Substitutions in a minibinder against a bacterial response regulator

The target is a two-component system response regulator from a Deltaproteobacteria bacterium.

Target sequence: MKRNILVVDDEKTFQFSAQIALRRAGYRTEAAGDGEEALGKILDSDARDDPFDLLVLDIRMPRMSGVELIDELIRRGKFIPTIVISSFLDRGLIRELESKGCSTILEKPFPPQELVGTIEDTLSKLATSTAQED

Starting binder sequence: SEVFKIAASLYEKYLKTGDLDYLLISFFPLAFAKKEAEKNKEMKEAYKLGEAHLKKVATTEEEAMEKVEKALDKMEKENQ

This is the structural model for those sequences.
Amino acid sequence: MKRNILVVDDEKTFQFSAQIALRRAGYRTEAAGDGEEALGKILDSDARDDPFDLLVLDIRMPRMSGVELIDELIRRGKFIPTIVISSFLDRGLIRELESKGCSTILEKPFPPQELVGTIEDTLSKLATSTAQED
Amino acid sequence: SEVFKIAASLYEKYLKTGDLDYLLISFFPLAFAKKEAEKNKEMKEAYKLGEAHLKKVATTEEEAMEKVEKALDKMEKENQ
């Protein structure tokens, strides 16, 4: 029953620390360093019937950016709850993310406890909504 | 920032006690904000020392995670 979280960030040290924080909170975790690796892991997890319950996604990554990954997932009809993280936010980026259904955004730097709390809040709200929709 | 306050407190405990677990624990929050840590002389040094120690005591990423997790567990029990 452990929820499975994919951490997508090109900073290996962030991946390392985020996975520790999330595993200590009782989540299963995997990590990816770019959008292509992340997409591959998402497709593999779906093929195993063990989909990710949530993405932690850094927008600024080489090769396939976080926005490009979101667009590709939408194109494929895949809707995974996503917490966006970024070292830089502006109104244009926020509007773009919101238009794609990504309204939970954290600006770096933040403490590990804030990530855990945000994930718990997000998953709790989804569980309540799912139960009500029957 | 709150990240740096946490890290600075832990690094100060390492400097006072010589307990390498505090050095490892200080590395944990700094890894969330490596780029910002590089802008602060003390936090950059704390990050560098913590990373170097972790590489000495762990040969795989999994082993490194275990070392940090054990240090965090110890600290949480001491603060209870």

All structures and outcomes here were computed, so a verdict of better or worse reflects a prediction about the interface and no measurement of affinity.

1. The first mutant carried L72D in binder helix 5, and predicted affinity fell sharply. L72 had rested against target R24, whereas the aspartate version could not be placed reliably on the target. An acid might seem a natural partner for arginine, but binder D73 and E76 already formed salt bridges with R24. Leucine probably supplied something different, a nonpolar surface for the hydrocarbon part of the arginine. The starting sequence remained the working design.

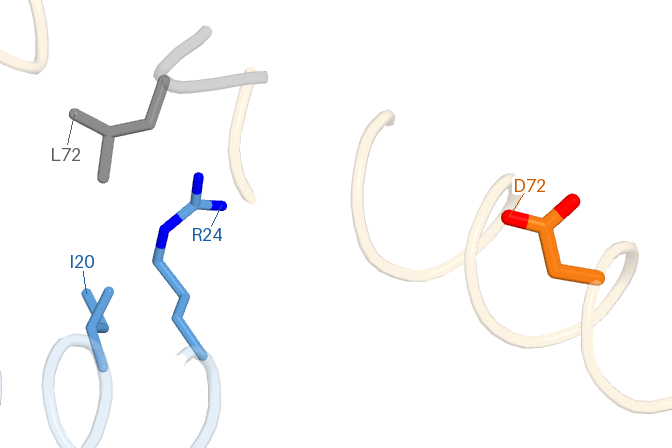
L72D laid onto the earlier design's pose, with the old side chain in gray, the new one in orange and target I20 and R24 in blue. Each close-up shows one of several predicted models, with close polar atoms joined by dashes; the description keeps to bonds found in a majority of the models.

2. Combining K34N in helix 3 with A64K in helix 5 gave a poorer predicted binder. K34 had only grazed target E11 and T13, and N34 made a hydrogen bond to E11. K64 lay against target F16, as the alanine had. Binder E69 gained a salt bridge to target R23, but binder E36 and E61 lost their respective contacts with target P109 and F16. A long, charged lysine may have disturbed the packing around F16, although neither substitution was tested alone. Both were dropped.

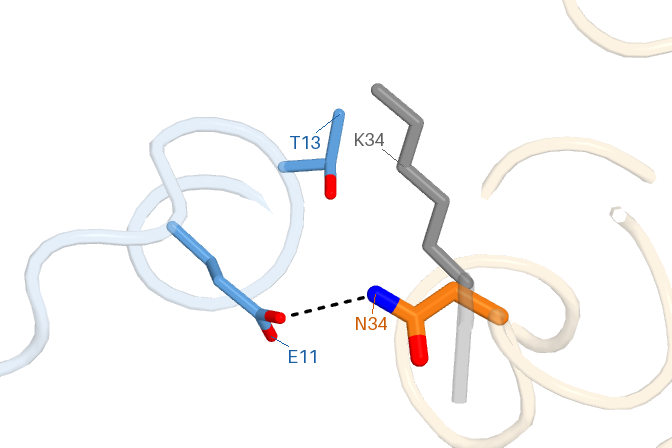
K34N on the binder, shown with target E11 and T13.

3. A64D was predicted to destabilize the complex severely. The alanine belonged to a cluster around target F16 that also included binder F27, L54, E61, M65 and V68. With aspartate there, no dependable binding arrangement emerged. The likely cause was the cost of drawing a charged group out of water and pressing it against an aromatic ring, and alanine was retained.

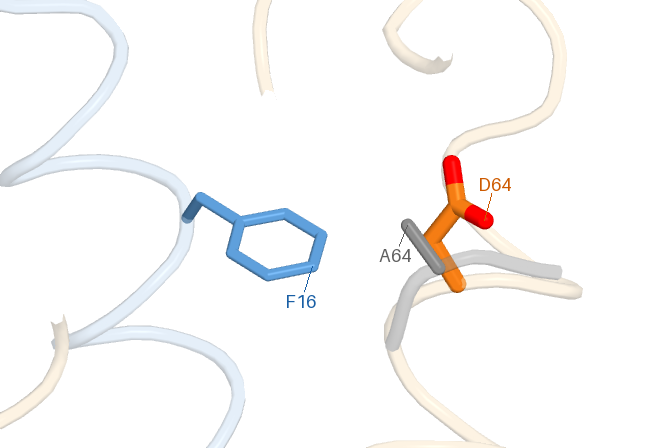
A64D on the binder, beside target F16.

4. With F28Y in helix 2, predicted affinity rose. Tyrosine preserved the phenylalanine's backbone hydrogen bond to target S17 and its packing against target S17, I20, A21 and P112. Elsewhere, binder E69 gained a salt bridge with target R23. That bridge may have helped, but it had also appeared in the poorer mutant 2, and the contacts showed no direct role for the added hydroxyl. The F28Y mutant became the working design.

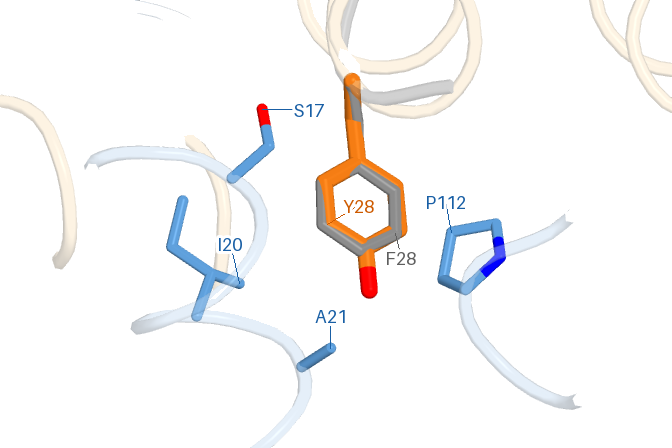
F28Y among target S17, I20, A21 and P112.

5. E2M in helix 1 left predicted affinity essentially unchanged. Glutamate and methionine each just brushed target P111. A hydrophobic side chain usually contributes by being buried, and this position apparently offered too little contact for that. The substitution was not kept.

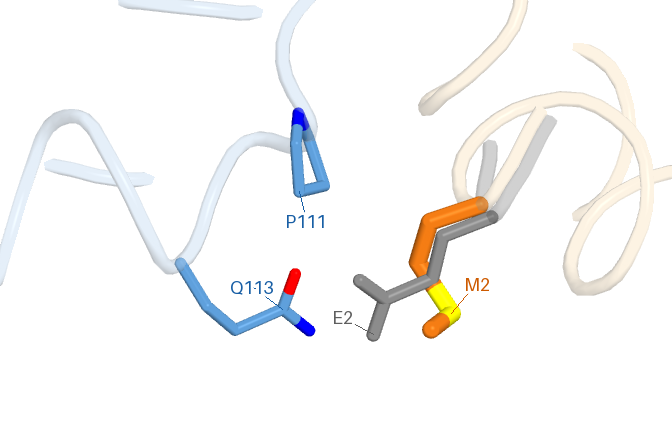
E2M near target P111 and Q113.

6. The mutant pairing F32M in helix 2 with E62I in helix 5 was predicted to bind far worse. In the working design, F32 nestled among target F14, S17, A18, F110, P112 and L115, while binder E62 formed a salt bridge with target R23. The mutant's position on the target was too uncertain to read new contacts. Losing a rigid ring from a largely hydrophobic pocket, losing the charge pair, or both could have been responsible. The pair was rejected.

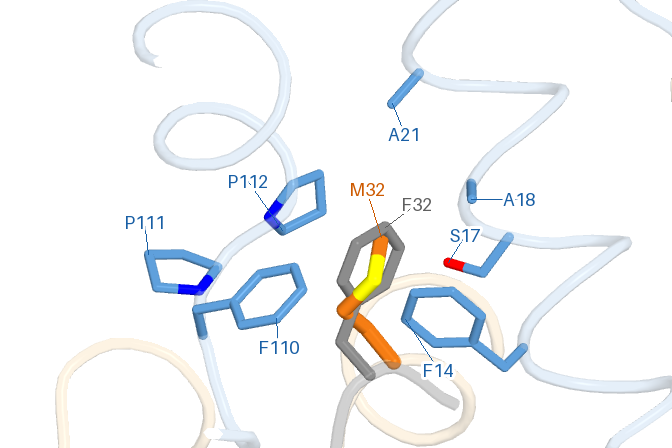
F32M with surrounding target residues, including F14, A18, F110 and P112.

7. When L54M in helix 4 was combined with E69R in helix 5, the modelled interaction got much weaker. L54 had touched target F16, and E69 had made a salt bridge to target R23 and a backbone hydrogen bond to target R24. No trustworthy complex was obtained for the mutant. Repulsion between the new arginine and those of the target is a plausible explanation, though the methionine may also have contributed. Neither substitution was carried forward.

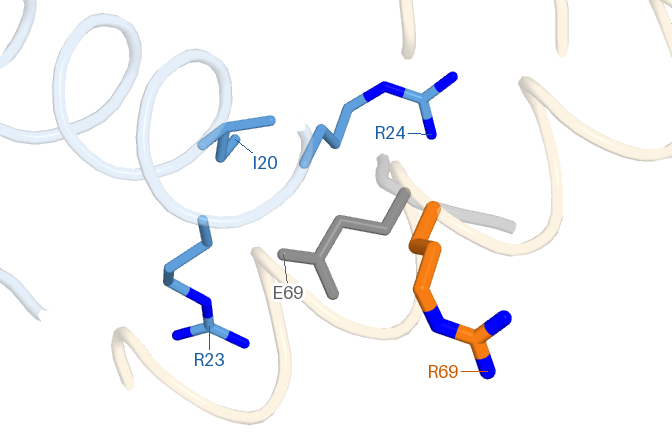
E69R laid onto the earlier design's pose, with target I20, R23 and R24.

8. F32Y lowered predicted affinity. The tyrosine still packed against target F14, S17, F110 and P112 and added hydrogen bonds to the backbone of target S17 and A18, but it gave up packing with A18 and L115. The new bonds presumably did not repay the cost of fitting a polar hydroxyl into this pocket. The same exchange had helped at binder position 28, which shows how much its effect depends on the surroundings. F32 stayed.

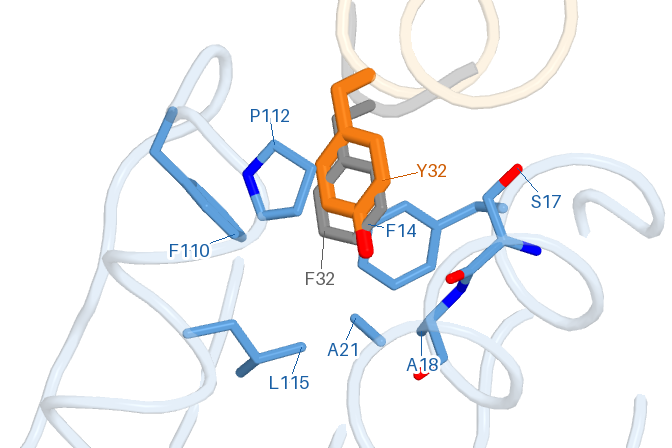
F32Y with nearby target residues, including F14, S17, A18, F110 and L115.

9. Together, F32V and L54T produced a much poorer predicted binder. The contacts of F32 in its pocket and of L54 with target F16 could not be followed into the mutant, which had no convincing placement. Valine is probably too short to fill the space of a phenyl ring, and threonine is smaller and more polar than leucine. Their effects could not be separated, and the working design was left as it was.

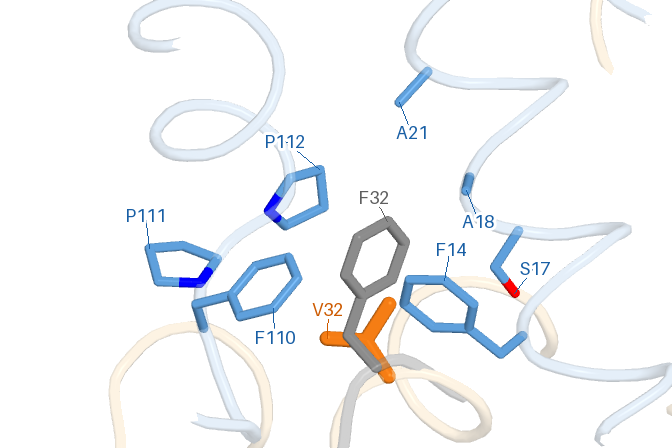
F32V amid target residues including F14, S17, F110 and P112.

10. Predicted affinity dropped steeply with M65Y and L72V, both in helix 5. M65 had stretched across target F16, Q19, I20 and R23, and L72 had leaned on target R24. The modelling gave no reliable view of their replacements. A bulky tyrosine may have fitted less well than flexible methionine, and valine may have fallen short of R24, but either could account for the result. Both were discarded.

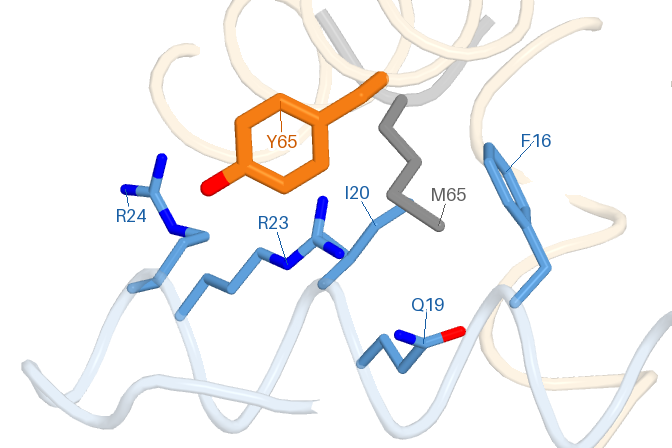
M65Y facing target F16, Q19, I20, R23 and R24.

11. E2P in helix 1 and A31G in helix 2 were jointly predicted to stabilize the complex. The faint contact of E2 with target P111 disappeared with proline. A31 had packed against target T13, whereas G31 only skimmed target T13, F14 and S17, so added packing did not explain the gain. Removing the methyl group might have let helix 2 settle more comfortably against the target, or proline might have suited the start of helix 1. Both joined F28Y in the working design.

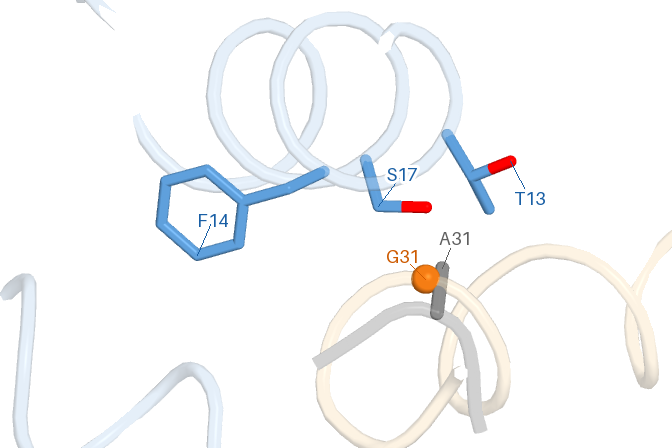
A31G opposite target T13, F14 and S17.

12. The modelled interaction got stronger with K34P in helix 3. In the working design the lysine had packed against target T13, while proline made only glancing contact with target E11 and T13. Binder K35 lost a hydrogen bond to target S87, and binder E69 gained packing against target R23 and R24. Because proline restricts the backbone and often suits the beginning of a helix, the benefit may have come indirectly through the binder's shape. K34P was kept.

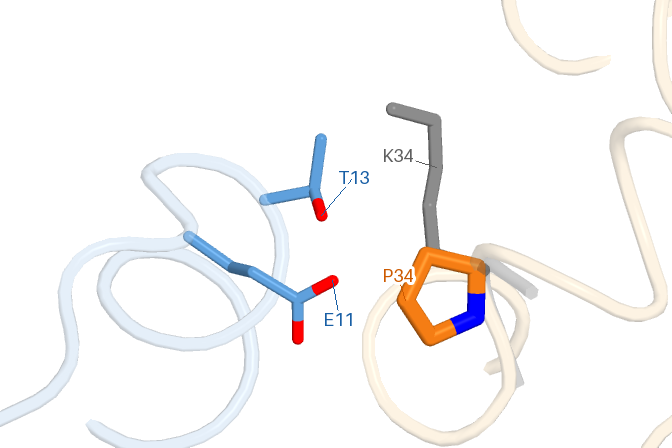
K34P alongside target E11 and T13.

13. The E51K mutant, altered in helix 4, was predicted to bind about as well as the working design. Neither glutamate nor lysine had a lasting contact with the target, and the loss of packing between binder E69 and target R23 had no evident cost. The charge reversal was probably tolerated because it lay away from the interface. It was not adopted.

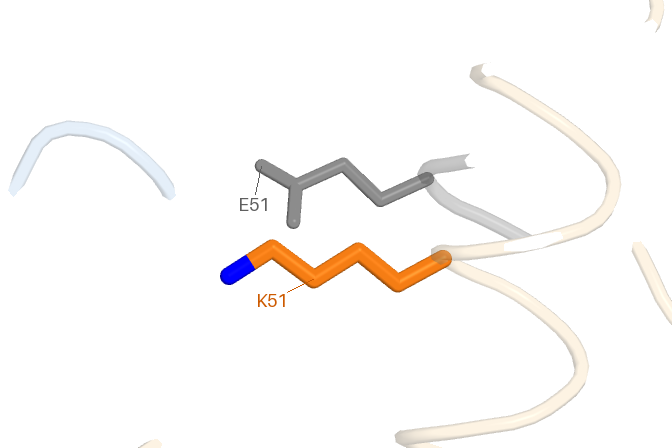
E51K on the binder, with no target residue close enough to be drawn.

14. G31S in helix 2 caused a large fall in predicted affinity. Where glycine had scarcely met the target, serine packed against target T13 and hydrogen bonded to target S17. Binder F27 and Y47 also gained interactions with T13, as did binder A33 with target P109. However, binder Y28 lost its backbone hydrogen bond to S17, and binder F32 and E69 lost packing with target L115 and R23, respectively. The serine hydroxyl may have crowded a tight spot and competed with Y28 for S17, outweighing the new contacts. Glycine was retained.

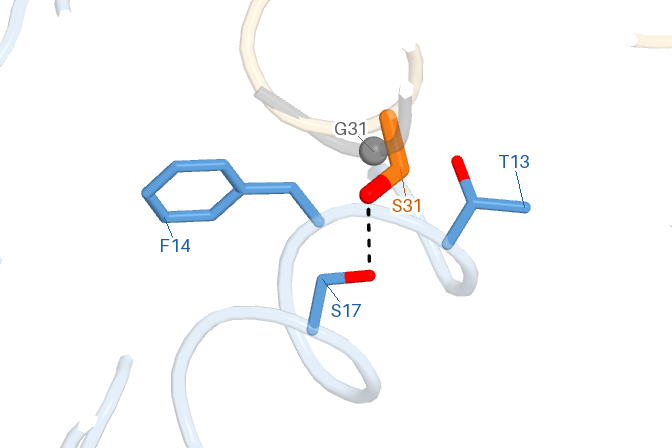
G31S next to target T13, F14 and S17.

15. A mutant carrying L49E in helix 4 and T59G in the following loop was predicted to bind worse. Neither position had a persistent target contact before or after, so the contacts did not explain the result. Replacing a leucine with an acid or loosening a loop with glycine could have unsettled the binder's own fold, but that is conjecture. Both substitutions were set aside.

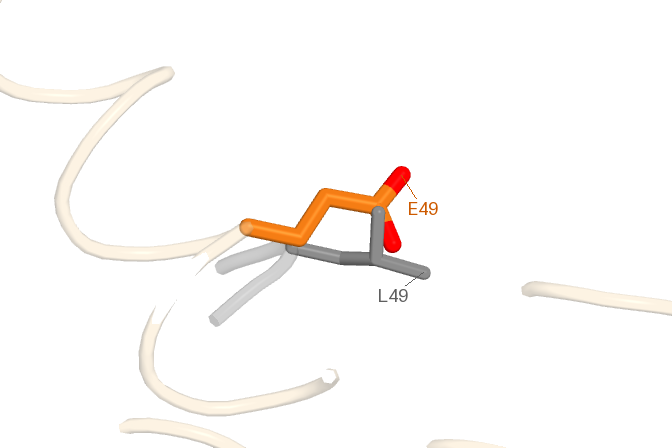
L49E on the binder, with no target residue near enough to appear.

16. P29Y and L30S in helix 2, along with V57I in helix 4, made a better predicted binder. P29 had made no consistent target contact, but Y29 packed against target P112. Binder positions 30 and 57 stayed out of contact. Binder S1 and P34 gained packing with target P109 and E11, respectively, while binder F32 lost its contact with target L115. Aromatic rings often pair well with proline, making Y29 an appealing explanation, although no mutant isolated it. All three substitutions entered the working design.

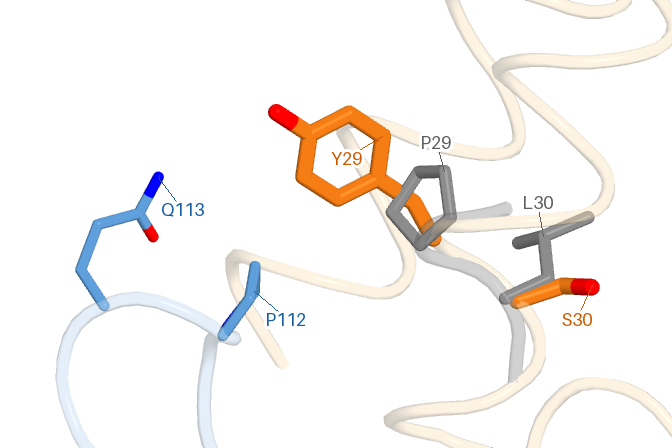
P29Y and L30S, shown with target P112 and Q113.

17. With E36D in helix 3, L54F in helix 4 and E61Q in helix 5, the modelled interaction weakened. The shorter D36 lost the slight contact that E36 had with target P109. F54, despite its size, only grazed target F16, against which leucine had packed. Q61 maintained the packing of E61 against F16 and added a hydrogen bond to target Q19. A poorer fit at binder position 54 may have outweighed that bond, but the individual effects remained unresolved. None of these substitutions was kept.

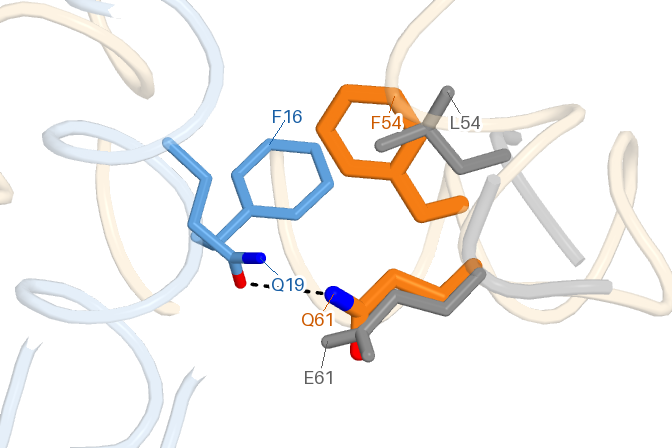
E61Q and L54F around target F16 and Q19.

The best design overall was mutant 16, which carried E2P, F28Y, P29Y, L30S, A31G, K34P and V57I. It was predicted to bind far better than the starting design, and its interface was modelled with confidence.

Final binder sequence: SPVFKIAASLYEKYLKTGDLDYLLISFYYSGFAPKEAEKNKEMKEAYKLGEAHLKKIATTEEEAMEKVEKALDKMEKENQ

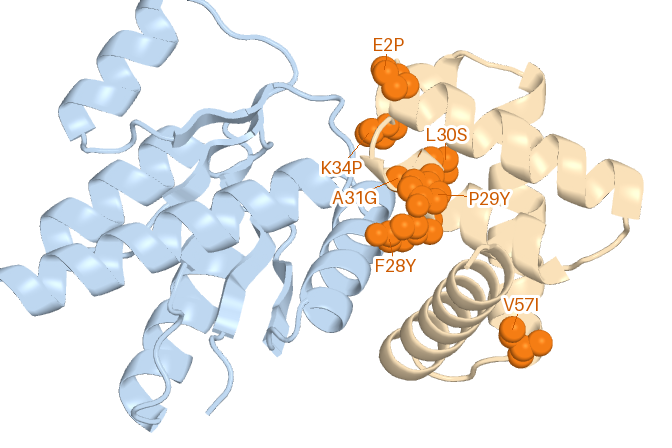
The whole final complex, with the target in pale blue, the binder in pale orange and the side chains that differ from the start as orange spheres.

Against this target, the predictions favored aromatic residues on binder helix 2. Phenylalanine suited position 32, in the pocket formed by target F14, S17, A18, F110 and P112. Tyrosine there was poorer, and the mutants containing methionine or valine were far poorer, though each had a second substitution. Tyrosine was preferred at binder position 28, against target I20, A21 and P112, and binder Y29 reached P112 as part of a favorable combination. Nearby on the binder, the predictions favored proline at position 34 and very little bulk at position 31, where glycine arrived in an improved pair and serine was strongly disfavored.

The best modelled interface also kept a mostly nonpolar enclosure around target F16, built from binder F27, L54, A64, M65 and V68 together with E61. At target R23 and R24, it combined the acidic binder residues E69, D73 and E76 with packing from L72. Several of these positions were never varied, so their importance rests on contacts alone. The predictions argued against a charge at binder position 64, an aspartate at 72 and, less directly, a positive charge at 69 or a replacement for leucine at 54. They also favored preserving the existing fit over adding hydrogen bonds at its expense.